Client: My target is an AraC family transcriptional regulator from Sphingomonadaceae: MLETARSALGDGAGRPRGPWLLLLSEVLLLAGKQVEFIHHAERPWSSATFSGSRHTIALAFEGVDAIVEGEALIAALPDHEFTVPGRIVADAAIAAVDHAAGPPARMTVEVELLLLDDC

The starting nanobody is: QVQLQESGGGLVQAGGSLRLSCAASGSTSSILGTGWYRQAPGKEREFVAAIYTDGSIYYRDSVKGRFTISRDNAKNTVYLQMNSLKPEDTAVYYCAALSNLGGRYRLYWGQGTQVTVSS

In silico complex, binder last:
């Protein structure tokens, strides 16, 4: 159980960074009301031409109704237009989906987002 | 555990101004940031502006320079001053608060306030 440890870089133990919290808010909007946030991780990312960050957001959906909402997130994420001022969201993808049989049934979803600094 | 109440919506002519208020109650010390989203009929809910407890502020590009978000910590209230309103700003405006209580991240919503800008 590492959810609080991985969140500690961006939650109440220190000052949260606004851009990742805005990203999380946008993901939670798509995921519906029954989602559980597990953790967020951010890694620097660069290429020869661009710089930015890669974000991983792990979510859980427990029970049949929550899992339906999670399936809607999976369908909507690739086409969602993220608004992150000062950044370009160059990629938004479902990196992993894991199912655990019940009761209750549980689905975990890992979202990966690539943010580029807007030059 | 966080309740949000919007006020200040209404009908205004293009070029006019409105000030929206979002009063928070309940576990307000857990709020990491408060923002505004809007939803026009038949469209997805879209980000407008947000203010975080570390003082960072973000605006959707189409409202930057026209809208100003601010916070009164003593009243647990966030304001959205909307100037130079256009018919395209017509929407239901929702207040949203991102809360972290004991590692549990939640997005709380108000019930919305209608803003209608006539040409």
């Amino acid at each position: 159980m590492l959810e609080t440890a991985r969140s500690a870089l961006g939650d109440g133990a220190g000052r949260p960074r606004g851009p990742w919290l805005l990203l999380l808010s946008e993901v939670l909007l798509l995921a519906g009301k029954q989602v559980e946030f597990i953790h967020h991780a951010e890694r620097p990312w660069s290429s020869a031409t661009f710089s930015g960050s890669r974000h991983t957001i792990a979510l859980a959906f427990e029970g049949v109704d929550a899992i339906v909402e999670g399936e809607a997130l999976i369908a909507a994420l690739p086409d969602h237009e993220f608004t992150v001022p000062g950044r370009i969201v160059a990629d938004a993808a479902i990196a992993a989906v894991d199912h655990a049989a019940g009761p209750p049934a549980r689905m975990t979803v890992e979202v990966e987002l690539l943010l580029l600094d807007d030059c | 555990q966080v309740q949000l109440q919007e006020s200040g919506g209404g009908l205004v002519q293009a070029g006019g101004s409105l000030r929206l208020s979002c009063a928070a109650s309940g576990s307000t010390s857990s709020i990491l940031g408060t923002g505004w989203y809007r939803q026009a009929p038949g469209k997805e809910r879209e980000f407008v502006a947000a203010i975080y407890t570390d003082g960072s502020i973000y605006y959707r590009d189409s409202v930057k320079g026209r809208f100003t978000i601010s916070r009164d910590n003593a009243k647990n209230t966030v304001y959205l001053q909307m100037n130079s309103l256009k018919p395209e700003d017509t929407a239901v405006y929702y207040c949203a608060a991102l809360s972290n209580l004991g590692g549990r991240y939640r997005l709380y919503w108000g019930q919305g306030t209608q803003v209608t800008v006539s040409s």

How does it sit?

Consultant: All structures and outcomes here are computed predictions, not measurements. Numbering runs sequentially along each chain, without an antibody scheme.

The nanobody lies along a leucine-rich target helix. Its CDR1 L32 and CDR2 Y52 meet target L21, while Y58 rests on target P85. In CDR3, L98 covers target L21 and L24, Y105 meets W20, L24 and F37, L107 lies against S25 and L28, and R106 hydrogen-bonds to the V35 backbone. From the framework, Y37, R45 and W109 surround target L29, Y37 hydrogen-bonds to E26, and F47 touches L22, T83 and P85. Each candidate mutates the template, meaning the best nanobody so far.

Client: What does Y52H/L107V do?

Consultant: It is expected to hurt badly. Y52 and L107 touch the target helix at L21, S25 and L28, and the candidate has no reliable placement. Smaller side chains may cover that surface less well, but neither mutation is tested alone.

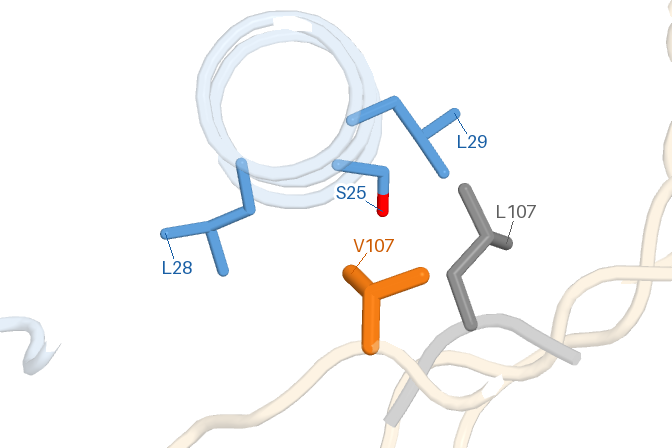
L107V beside target S25, L28 and L29, with the old side chain gray, the new one orange and target residues blue. In every panel, a dashed line is a polar contact in that particular model; the text counts only contacts that most of the models share.

Client: And Y58N/Y105F/L107Y?

Consultant: This should also hurt greatly, leaving no dependable pose. It removes the ring on target P85, drops a hydroxyl near target W20, L24 and F37, and adds bulk against S25 and L28. Either lost packing or crowding could be responsible.

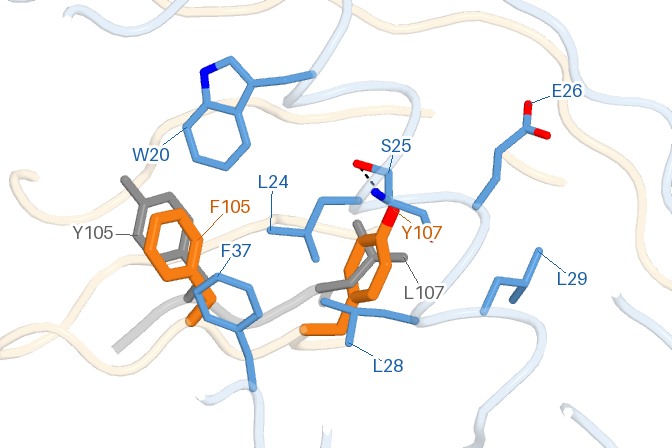
Y105F and L107Y with target W20, L24, S25, L28 and F37.

Client: How about Y52N/L98S?

Consultant: Expect it to hurt severely. Both original residues contact target L21, and L98 also reaches L24. Small polar replacements probably suit those greasy leucines poorly, and no convincing complex emerges.

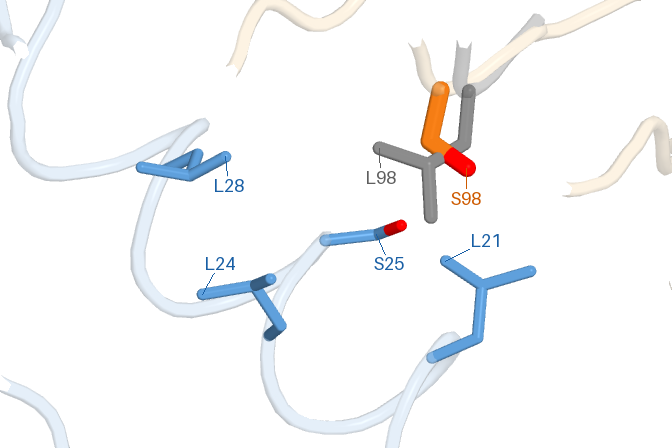
L98S near target L21, L24, S25 and L28.

Client: What about D54S?

Consultant: It is expected to make little difference, so the template stays. D54 in CDR2 only grazes target P16, and serine makes no lasting contact, suggesting a peripheral position.

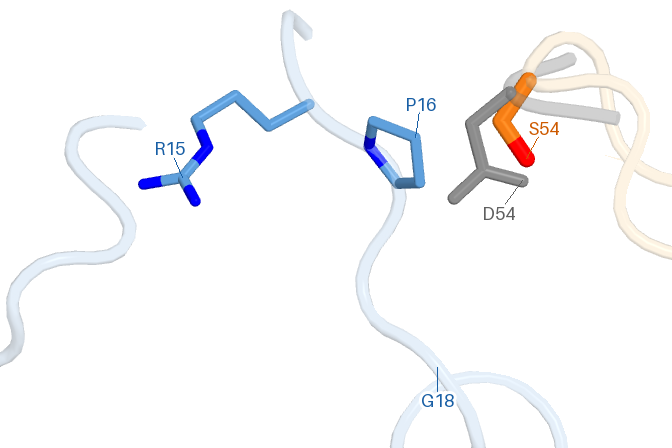
D54S alongside target R15, P16 and G18.

Client: And Y59T?

Consultant: That is expected to help, and it becomes the template. Either side chain merely brushes target P85, so local contacts don't explain the gain. Elsewhere, binder R60 gains a hydrogen bond to target T83 and binder Y37 adds packing against E26, while binder L98 loses L24. The effect may be indirect.

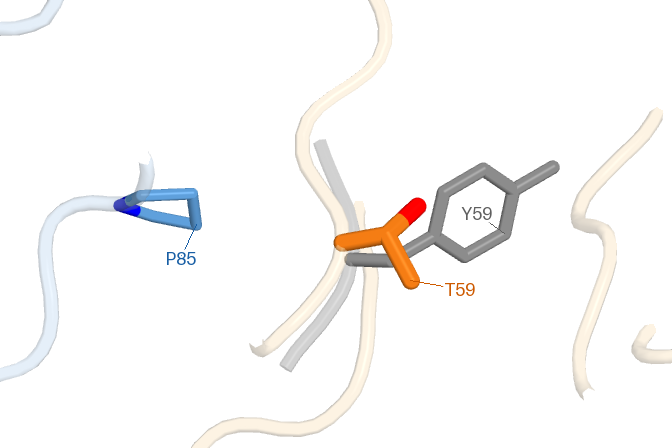
Y59T next to target P85.

Client: What happens with Y52V/Y105W?

Consultant: The pair should help, and both are carried forward. Valine keeps the contact with target L21. Tryptophan keeps target L24 and F37 and exchanges W20 for L21. Binder L98 regains L24, though R106 loses its backbone hydrogen bond. The broader ring may cover the leucines better, but the credit belongs to the pair.

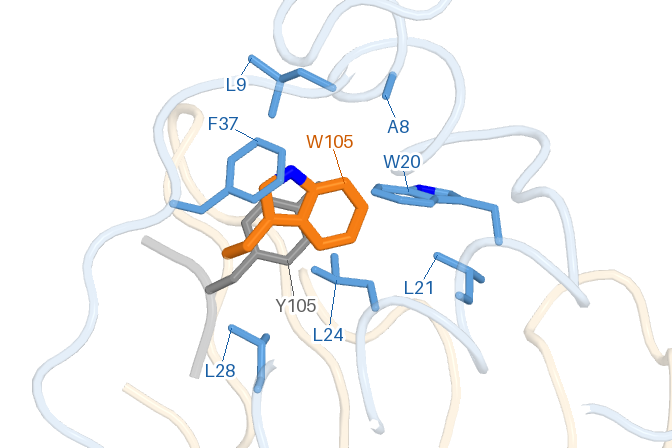
Y105W among target W20, L21, L24 and F37.

Client: And S30G/L32N/R106K?

Consultant: It is expected to help, making this the new template. N32 still touches target L21 and adds a hydrogen bond to R17, which leucine's side chain cannot form. Position 30 has no stable contact before or after, and K106 skims target L28 and K33 where arginine skimmed L28. The new bond is a plausible contributor, but the pose also shifts and three mutations arrive together.

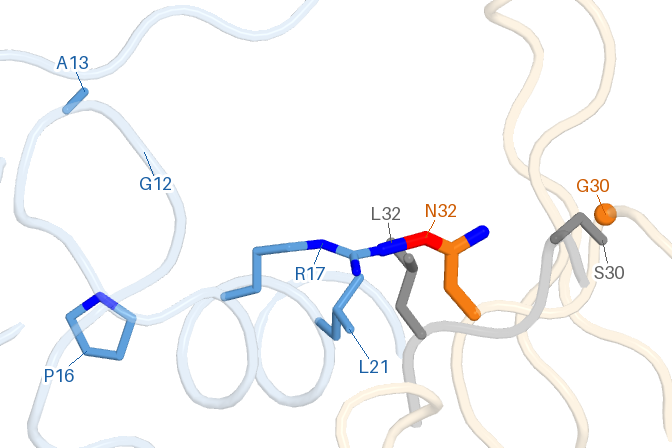
L32N and S30G with target P16, R17 and L21.

Client: How does Y58N/W105F fare?

Consultant: The prediction is that it hurts heavily. In the template, Y58 now spreads across target G18, P19, L22 and P85, while W105 covers L21, L24 and F37. Shrinking both presumably weakens two hydrophobic patches, and the candidate cannot be placed with confidence.

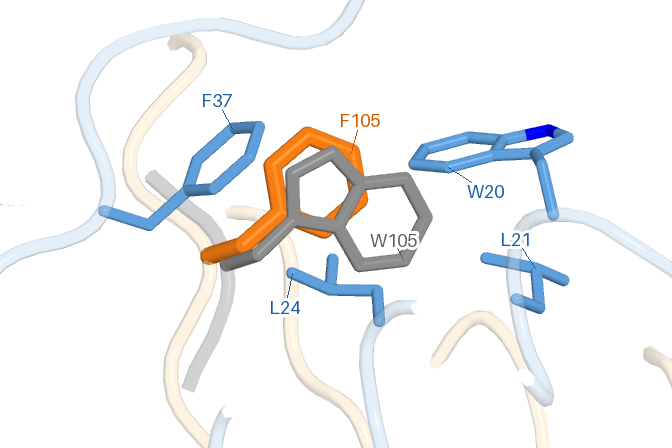
W105F against target W20, L21, L24 and F37.

Client: What of Y58V/L98D/L107I?

Consultant: It is expected to hurt sharply, with no trustworthy pose. Valine removes the broad ring at 58, aspartate brings charge to target L21 and L24, and isoleucine changes the branching against target S25, L28 and L29. Burying a charge is usually costly, though its share here is unknown.

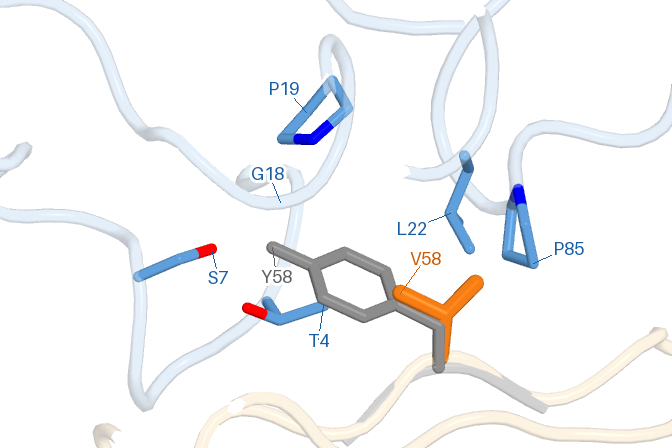
Y58V laid onto the template's pose, near target G18, P19, L22 and P85.

Client: And Y58L/K106W?

Consultant: This should hurt a great deal. L58 retains target G18, L22 and P85 but loses P19. W106 gives up lysine's light touches on target L28 and K33 and finds no steady partner, although binder R104 picks up target E36. Leucine may be a poor substitute for a flat ring, or tryptophan may be unsuitable at 106.

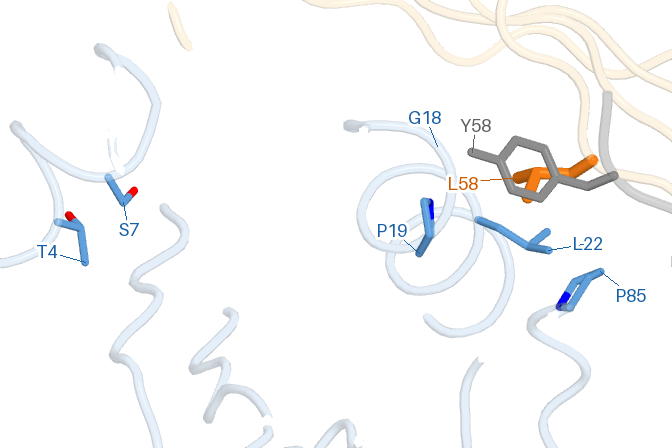
Y58L facing target G18, P19, L22 and P85.

Client: What does N32Y do?

Consultant: On its own, it is expected to hurt badly. Asparagine bonds to target R17 and touches L21, whereas tyrosine yields no reliable complex. Since leucine also allows a pose here, the ring's bulk seems a likelier cause than the missing bond alone.

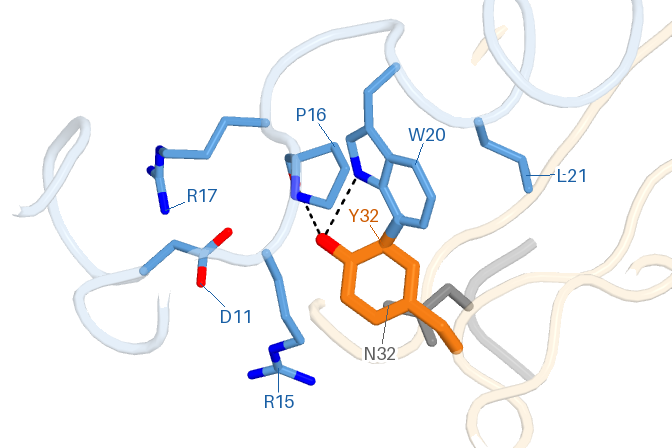
N32Y near target R17, W20 and L21.

Client: How about V52Y/T59Y/W105Y?

Consultant: Restoring these tyrosines should hurt greatly. Y52 adds target G18 and L22, Y105 adds W20, and Y59 still just brushes P85. Binder D54 gains a bond to the target R17 backbone, while N32 loses L21. The contacts don't readily explain the drop, and touching more residues need not mean a better fit.

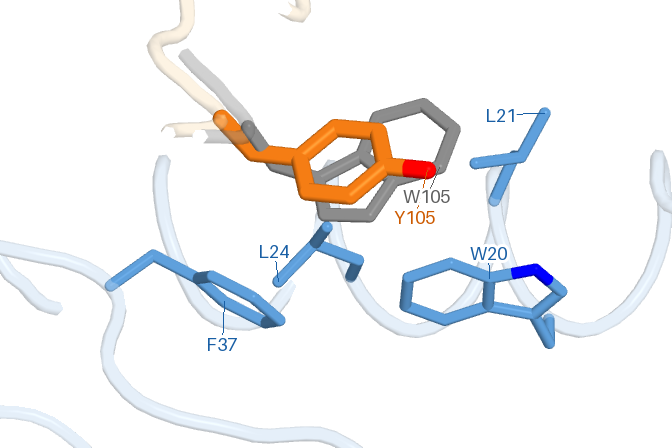
W105Y with target W20, L21, L24 and F37.

Client: And N32L/T59Y/W105Y?

Consultant: It is expected to hurt, though more moderately. L32 keeps target L21 but loses the R17 bond, Y105 trades L21 for W20, and position 59 still grazes P85. Binder V52 also leaves L21, while K106 gains a bond to the target K33 backbone. Thinner coverage around R17 and L21 may be the cost.

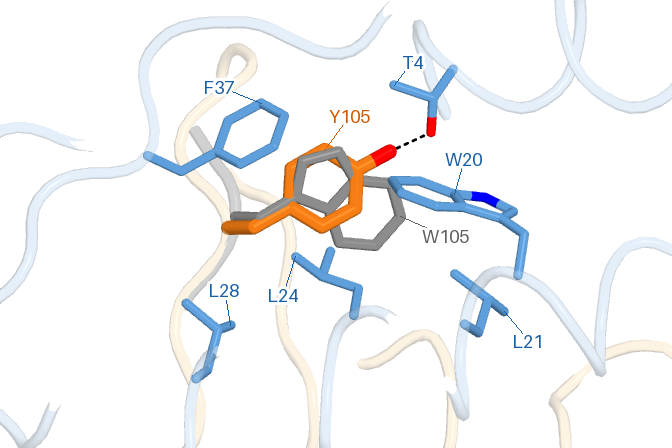
W105Y beside target W20, L21, L24, L28 and F37.

Client: What happens with A50I/I57H/Y58N?

Consultant: Expect these CDR2 mutations to hurt severely, leaving the placement uncertain. A50 lightly touches target L22, I57 has no regular partner, and Y58 spans G18, P19, L22 and P85. Losing that ring is my main suspect, though isoleucine could also crowd L22.

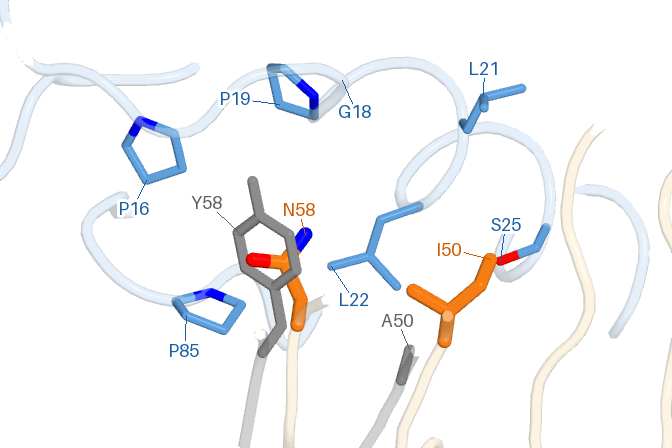
Y58N and A50I around target G18, P19, L22 and P85.

Client: And W105Y/K106E/L107I?

Consultant: Together they should hurt heavily, and no credible pose results. The ring over target L21, L24 and F37 shrinks, the charge near target K33 reverses, and the side chain on S25, L28 and L29 changes shape. Their separate effects can't be resolved.

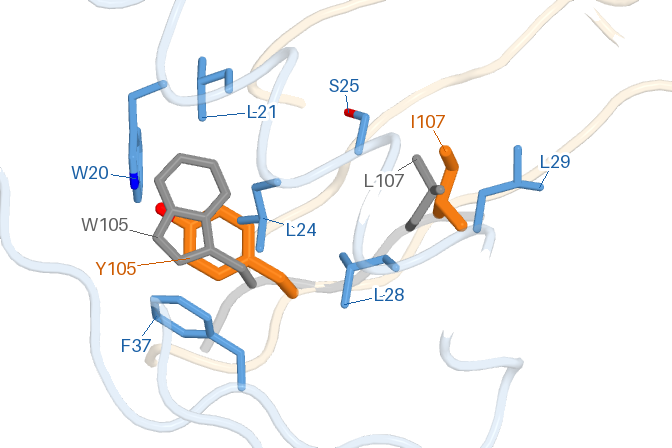
W105Y and L107I along target L21, L24, S25, L28, L29 and F37.

Client: What about G55I/L98F/W105P?

Consultant: It is expected to hurt badly, with no settled pose. G55, which skims target R6, gains a bulky side chain. Phenylalanine may crowd target L21 and L24, while proline removes the ring reaching F37 and may distort CDR3.

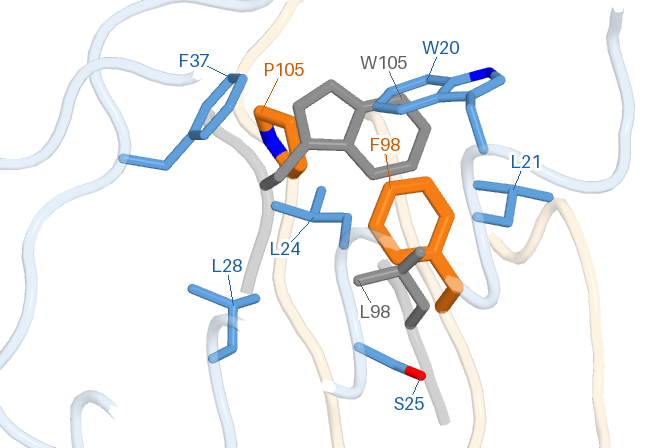
W105P and L98F by target L21, L24 and F37.

Client: Which design comes out best overall?

Consultant: The one carrying S30G/L32N/Y52V/Y59T/Y105W/R106K: QVQLQESGGGLVQAGGSLRLSCAASGSTSGINGTGWYRQAPGKEREFVAAIVTDGSIYTRDSVKGRFTISRDNAKNTVYLQMNSLKPEDTAVYYCAALSNLGGRWKLYWGQGTQVTVSS

It is predicted to be far better than the start, with a confidently modelled interface.

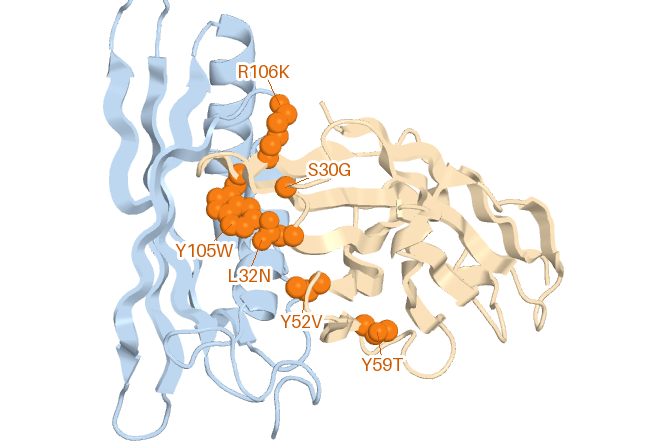
The final complex, with the target pale blue, the binder pale orange and side chains that differ from the start as orange spheres.

Client: So what does this target want from a binder?

Consultant: The predictions favor close hydrophobic cover of its helix, with hydrogen bonds at the edges. On the binder, that means tryptophan at 105 and leucine at 98 over target L21 and L24, compact valine at 52, leucine at 107 against target S25, L28 and L29, and tyrosine at 58 across G18, P19, L22 and P85. Framework Y37, R45, F47 and W109 complete the surface, though they are never varied. Binder N32, Y37 and R60 supply bonds to target R17, E26 and T83, respectively, and threonine is preferred to tyrosine at 59.

Avoid tyrosine at 32. Be wary of replacing Y58, L98 or L107, or shrinking W105: every candidate that does so is predicted to fare worse, although each carries other mutations too.